The target is a STAS/SEC14 domain-containing protein from an Anaerolineae bacterium.

Target sequence: MTEKHHIEWDNLDKTVVLQTYEKGAGKADIYQMADKSAEMLNEVDHTVHLIIIEPVSRSVVSPTELKYLDKKVPPNQGMVMLVGGDKFSEIVKTIGDNLNNKAVANLRFVQTPEEARQYLVDELGVAYP

Starting antibody Fv, numbered sequentially along each chain: VH: EVQLVESGGGLVQPKGSLKLSCAASGFTFNNPATNWVRQAPGKGLEWVARIRSEYGNYVTYYADSVKDRFTISRDDSQSMLYLQMNNLKTEDTAMYYCVRLLGQYWGQGTSVTVSS VL: DIQMTQSPASLSASVGETVTITCRASGNIYLDVAWFQQKQGKSPQLLVYNAGVLADGVPSRFSGSGSGTQYSLKINSLQPEDFGSYYCQHSSNNRWTFGGGTKLEIK

Here is the predicted structure of the unmutated complex.
Amino acid sequence: MTEKHHIEWDNLDKTVVLQTYEKGAGKADIYQMADKSAEMLNEVDHTVHLIIIEPVSRSVVSPTELKYLDKKVPPNQGMVMLVGGDKFSEIVKTIGDNLNNKAVANLRFVQTPEEARQYLVDELGVAYP
Amino acid sequence: EVQLVESGGGLVQPKGSLKLSCAASGFTFNNPATNWVRQAPGKGLEWVARIRSEYGNYVTYYADSVKDRFTISRDDSQSMLYLQMNNLKTEDTAMYYCVRLLGQYWGQGTSVTVSS
Amino acid sequence: DIQMTQSPASLSASVGETVTITCRASGNIYLDVAWFQQKQGKSPQLLVYNAGVLADGVPSRFSGSGSGTQYSLKINSLQPEDFGSYYCQHSSNNRWTFGGGTKLEIK
Repeated sequence: MTEKHHIEWDNLDKTVVLQTYEKGAGKADIYQMADKSAEMLNEVDHTVHLIIIEPVSRSVVSPTELKYLDKKVPPNQGMVMLVGGDKFSEIVKTIGDNLNNKAVANLRFVQTPEEARQYLVDELGVAYP
Repeated sequence: EVQLVESGGGLVQPKGSLKLSCAASGFTFNNPATNWVRQAPGKGLEWVARIRSEYGNYVTYYADSVKDRFTISRDDSQSMLYLQMNNLKTEDTAMYYCVRLLGQYWGQGTSVTVSS
Repeated sequence: DIQMTQSPASLSASVGETVTITCRASGNIYLDVAWFQQKQGKSPQLLVYNAGVLADGVPSRFSGSGSGTQYSLKINSLQPEDFGSYYCQHSSNNRWTFGGGTKLEIK
């Protein structure tokens, strides 16, 4: 039973969390990532943005998974930068917005982690390293 | 406490030049991308130029209407943004705003009038 | 370049009514839409970014929605302070494009 997810602070100020899924990540990885992310975000009193790196072949998140994610979103979660998502991830955001789902409300799609960081710095005032 | 303040506007003749400044405060250690947006009297908003942060290698972008005439620049050590405007035309007459953080922060603007 | 077509150009409504302002993009803009309010003689103020995210301090009677090429700003229960001009804005490839604006008059 191998974990196929990883989570870490992406910058020194602890304003960005990097979430990385490996190929073959499943439901357990999604739930464990949400739990770990909530724990990390609860360690600080300021807004924390997420960068999520996914394999390009990952399928649409199920309604059950969306419901769990919604329940676990901390109040200080900011933007979610989805790296490598496909059009199905766009569909998931549309469904989640219609259900008032916090996990997908602030979702933005980018092609690379560097594009995510550049957006966070340029548009949201994040500092790196 | 976050503030953007434009200056350097005024009356200038066609084909003249003017340099606008934008003083930024409250953005310590967060020198994000900055845009210039203008608004002609009684008209809508028009994007003019953008300069990226140091993280984005200070790359610049311009609206077609001002390309090769305007130059955006920044001096992060002094928290200043600039718009050098050359070969001015009457259609450049507008209020000029500097804008940061997705438009969360706008200056109050500086007025430019290009008239003979 | 993406063009943003905003409608209506002007709109009159009574206090307490609900209004909707629409922007149509010339191509898919993937939720990269912001909405601004500008009161007479003032600088614009951000209302919504990323299509549906309210900016800090914006009342919950404002909401943004849409996908693909069509996006809307909805104002529920209009208040007297809501009159002014509204602009949609798109950003792609580090370039900004504004819609033509909507002048909202309250009667």

Nothing here was tested at the bench: all structures and binding effects are computed predictions.

When heavy L101G + light D32K is introduced into the starting design, predicted binding improves. In CDR-H3, heavy Leu101 packed on target Leu124, whereas glycine only grazes Asp122 and Glu123. Its neighbour, heavy Leu102, gains a backbone-to-backbone hydrogen bond with target Glu123, perhaps because the loop can now settle differently. In CDR-L1, light Asp32 gives up a salt bridge with target Arg108, and lysine packs against that arginine despite their like charges. That exchange hardly explains a gain, and neither mutation can be credited alone. This mutant becomes the working design.

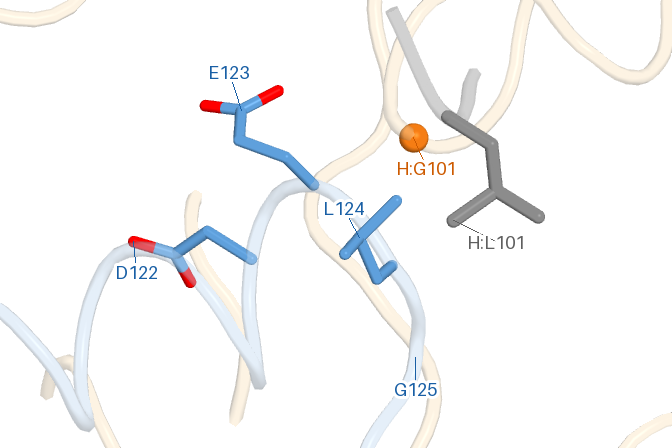
Heavy L101G beside target Asp122, Glu123, Leu124 and Gly125, with the old side chain gray, the new one orange and target residues blue. Dashes in these pictures mark polar contacts in a single prediction; the discussion ignores those that don't recur across predictions.

With heavy P32R, the binder is predicted to bind far less readily. Arginine packs on target Gly125 just as the CDR-H1 proline did, but the binder's pose shifts. The compact, rigid proline may help shape this loop in a way a long, charged side chain cannot. Proline stays.

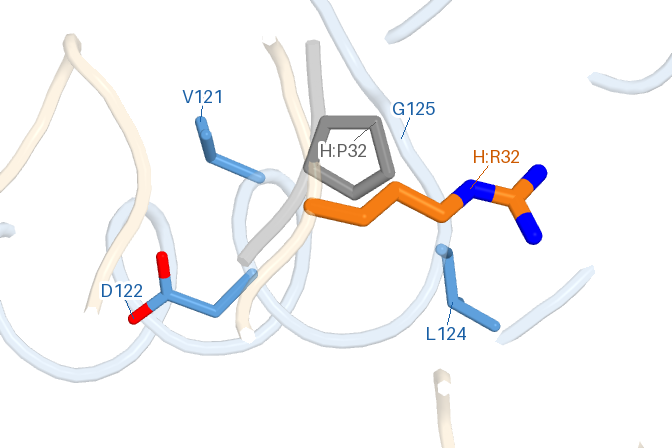
Heavy P32R near target Val121, Asp122, Leu124 and Gly125.

The heavy A33S + L102F mutant loses much of its predicted affinity. Heavy Ala33 in CDR-H1 packed on target Asp122, and heavy Leu102 on Glu123 and Leu124, each also making a backbone hydrogen bond. The mutant cannot be placed reliably, so its contacts are unknown. Added polarity or bulk could disturb such close backbone pairings, and both mutations are dropped.

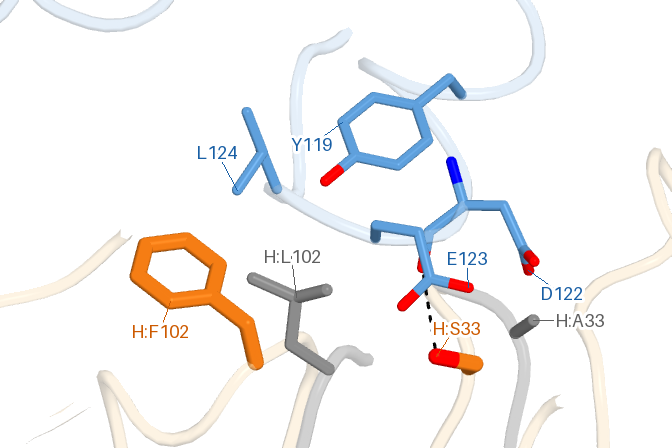
Heavy A33S + L102F with target Tyr119, Asp122, Glu123 and Leu124.

Introducing heavy T28L + G101K greatly weakens modelled binding. Heavy Thr28 in CDR-H1 had no lasting contact with the target, while Gly101 lay against target Asp122 and Glu123. Lysine might seem a good partner for those acids, yet no dependable pose emerges. Crowding at 101 is plausible, though Leu28 may contribute. Neither is kept.

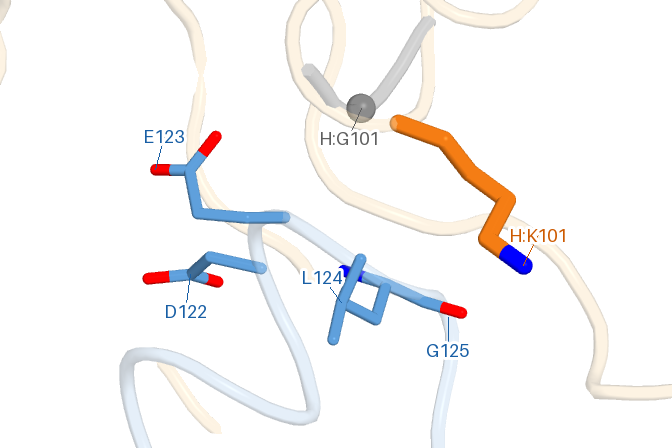
Heavy G101K, placed on the working design's pose, near target Asp122, Glu123, Leu124 and Gly125.

Carrying heavy Y55G, the binder is expected to bind much less readily. This CDR-H2 tyrosine hydrogen-bonded to target Glu114 and packed across Glu114, Arg117, Gln118, Val121 and Tyr128. Glycine merely brushes Gln118. New hydrogen bonds from heavy Asn30 and Ser53 apparently cannot replace a broad ring lying along the target's helix, so tyrosine remains.

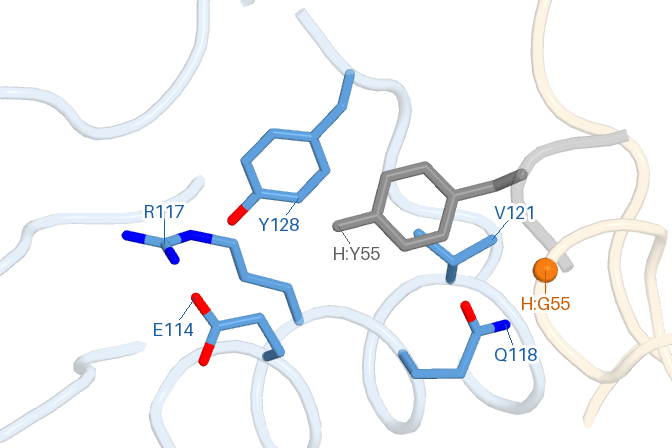
Heavy Y55G against target Glu114, Arg117, Gln118, Val121 and Tyr128.

The heavy G101P mutant suffers a large loss of predicted affinity. Glycine's light touch on target Asp122 and Glu123 gives way to an uncertain pose. Proline restricts the backbone and removes its amide hydrogen, which may keep the adjacent heavy Leu102 from pairing with the target. Glycine is retained.

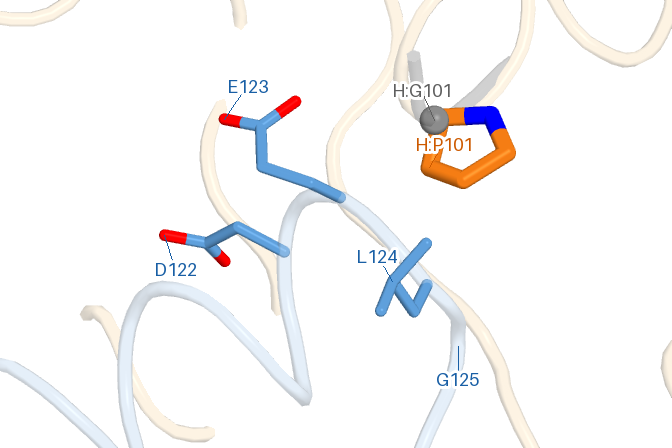
Heavy G101P, placed on the working design's pose, beside target Asp122, Glu123, Leu124 and Gly125.

When heavy L102P + light N50Y enters the working design, computed binding falls sharply. Light Asn50 in CDR-L2 packed on target Met79 and hydrogen-bonded to Arg108 and the Leu107 backbone, while heavy Leu102 paired with the Glu123 backbone. The mutant has no trustworthy pose. Proline cannot donate a backbone hydrogen bond and tyrosine is much larger than asparagine, so either could be responsible. Both are set aside.

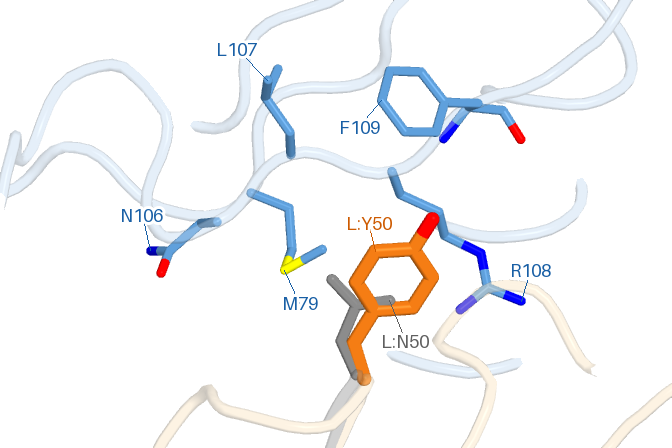
Light N50Y, placed on the working design's pose, near target Met79, Asn106, Leu107, Arg108 and Phe109.

With light Y49F, the binder is predicted to bind more readily. This framework position packs on target Met79 before and after, and elsewhere heavy Pro32 gains packing on target Asp122. The tyrosine hydroxyl had no hydrogen bond to the target, so a purely nonpolar ring may suit the methionine better. The mutation joins the working design.

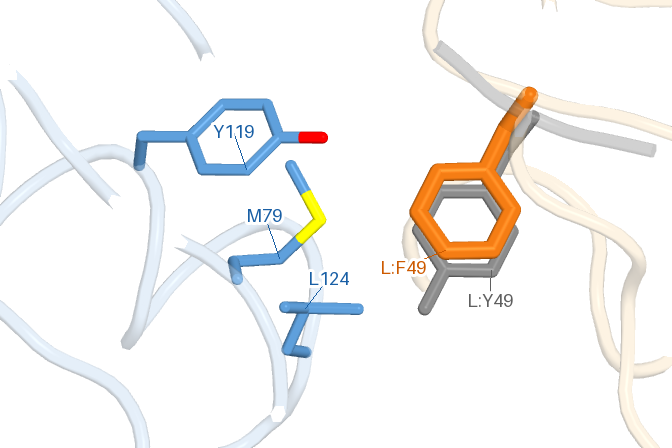
Light Y49F with target Met79, Tyr119 and Leu124.

The light L31W + V33L mutant gains predicted affinity. In CDR-L1, light Leu31 packed only on target Lys93, but tryptophan spans Glu90, Lys93 and Phe109, and light Tyr30 also picks up packing on Glu90. The wide indole ring probably covers more nonpolar surface. Light position 33 makes no steady target contact as either residue, although it could help indirectly. Both mutations are carried forward.

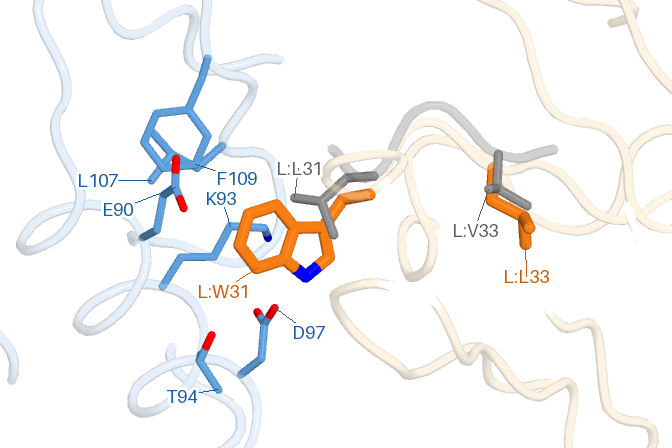
Light L31W + V33L near target Glu90, Lys93, Thr94, Asp97, Leu107 and Phe109.

Adding heavy P32R + R50L severely weakens predicted binding. Heavy Pro32 packed on target Asp122, and heavy Arg50 in CDR-H2 formed a salt bridge with Glu123 that leucine cannot make. No convincing pose is found. Since P32R already fared badly alone, the cost of losing that bridge remains unknown. The working design is unchanged.

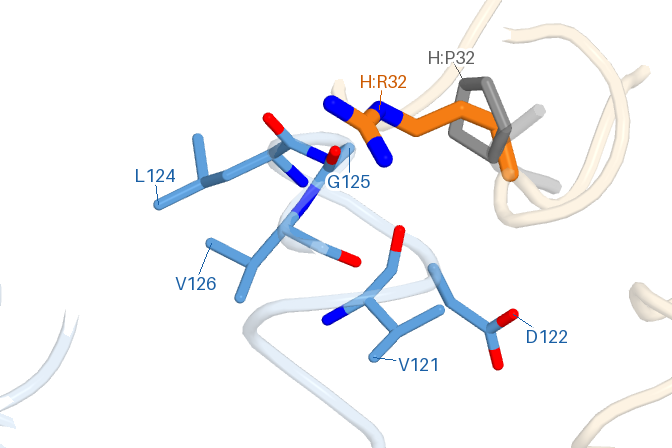
Heavy P32R, placed on the working design's pose, near target Val121, Asp122, Leu124, Gly125 and Val126.

Given light N50F, the binder is modelled to bind far less readily, and its placement becomes unreliable. Phenylalanine lacks the polar groups with which asparagine can bond to target Arg108 and the Leu107 backbone. Together with the earlier tyrosine mutant, this suggests that large aromatic rings fit poorly against this target strand. Asparagine stays.

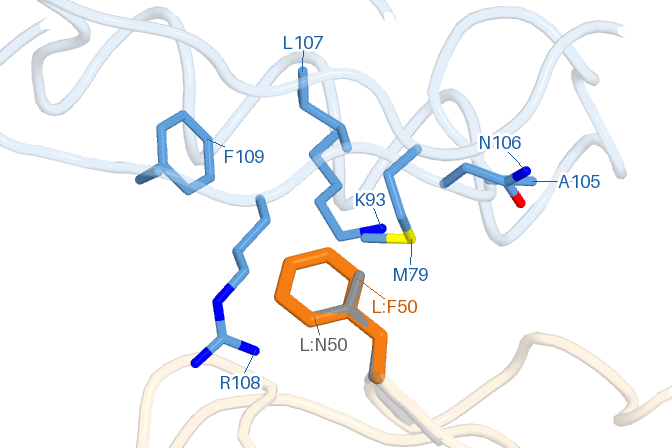
Light N50F, placed on the working design's pose, among target Met79, Lys93 and Ala105 through Phe109.

The heavy G101S + light K32N mutant loses predicted affinity. Locally it looks attractive: heavy Ser101 packs on target Glu123, and light Asn32 replaces a like-charge contact with a hydrogen bond to target Arg108. However, heavy Leu102 loses its backbone bond to Glu123 and its packing on Leu124. Even a small side chain at 101 may unseat its neighbour, though the two mutations are not separated here. Neither is adopted.

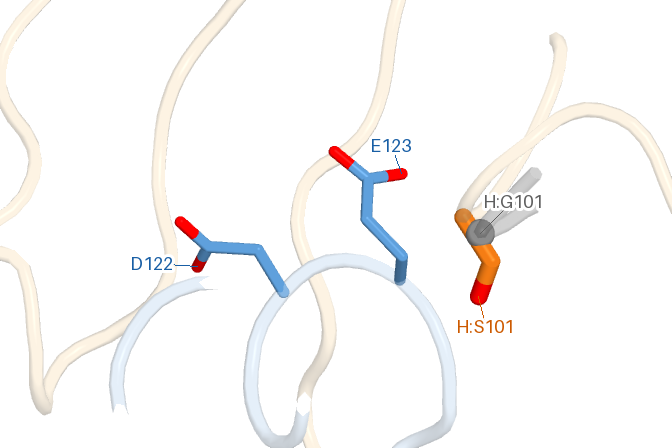
Heavy G101S beside target Asp122 and Glu123.

When heavy R52G is introduced, modelled binding is weakened. This CDR-H2 arginine packed on target Asp122 and formed a salt bridge with it, while glycine scarcely reaches it. Losing the charge pair is the likely cost, and arginine is kept.

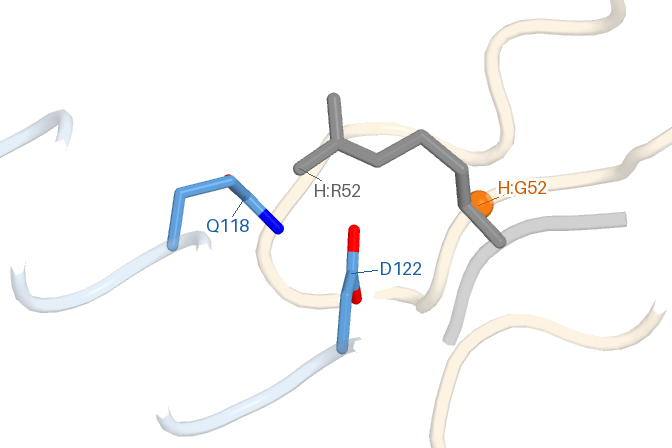
Heavy R52G near target Gln118 and Asp122.

With heavy S53I + light N50H, the binder is expected to bind much less readily. Light His50 preserves asparagine's contacts and also packs on target Arg108. In CDR-H2, however, heavy Ser53 held target Asp122 through side-chain and backbone hydrogen bonds, and isoleucine offers only a backbone bond to Gln118. Heavy Tyr55 also loses its hold on target Glu114. The contacts point toward S53I, without isolating it, and both mutations are discarded.

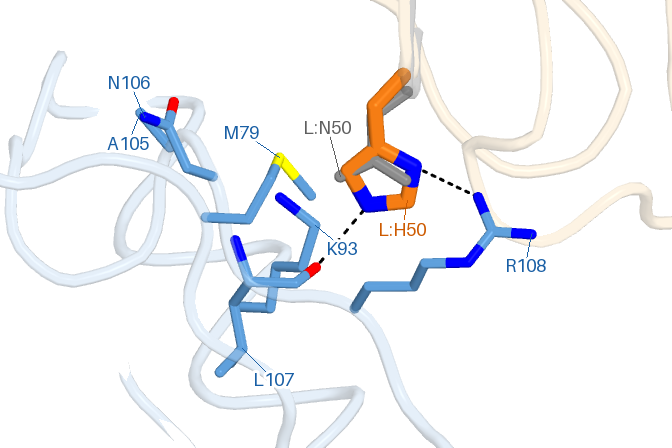
Light N50H among target Met79, Lys93 and Ala105 through Arg108.

The best design combines heavy L101G with light L31W + D32K + V33L + Y49F. It is predicted to bind far better than the start, with a confidently modelled interface.

Final sequence: VH: EVQLVESGGGLVQPKGSLKLSCAASGFTFNNPATNWVRQAPGKGLEWVARIRSEYGNYVTYYADSVKDRFTISRDDSQSMLYLQMNNLKTEDTAMYYCVRGLGQYWGQGTSVTVSS VL: DIQMTQSPASLSASVGETVTITCRASGNIYWKLAWFQQKQGKSPQLLVFNAGVLADGVPSRFSGSGSGTQYSLKINSLQPEDFGSYYCQHSSNNRWTFGGGTKLEIK

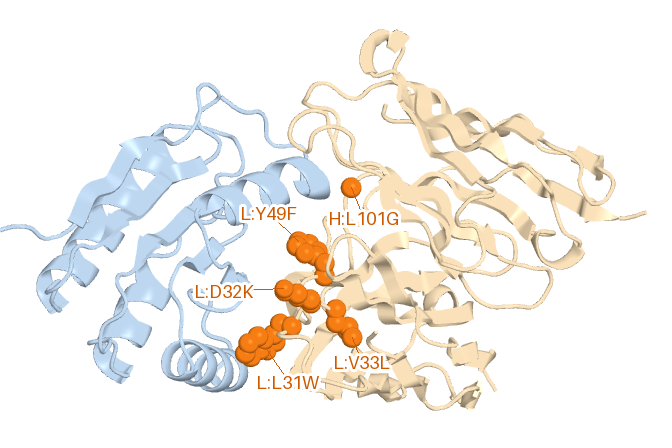
The final complex, with the target pale blue, the binder pale orange and side chains that differ from the start as orange spheres.

The predictions favor a heavy chain that closely surrounds target Asp122 and Glu123. That means arginines at 50 and 52 for salt bridges, a small hydrogen-bonding serine at 53, compact Pro32, and backbone pairing through Ala33 and Leu102, with glycine at 101. Heavy 55 needs a broad side chain such as tyrosine to cover the neighbouring helix.

On the light chain, they favor tryptophan at 31 over target Lys93 and Phe109, phenylalanine at 49 against Met79, and polar asparagine at 50 beside Leu107 and Arg108. Lysine is tolerated at light 32, though its own benefit is unproven. They argue against proline in CDR-H3 at 101 or 102, arginine at heavy 32, phenylalanine or tyrosine at light 50, and trimming heavy 52 or 55 to glycine.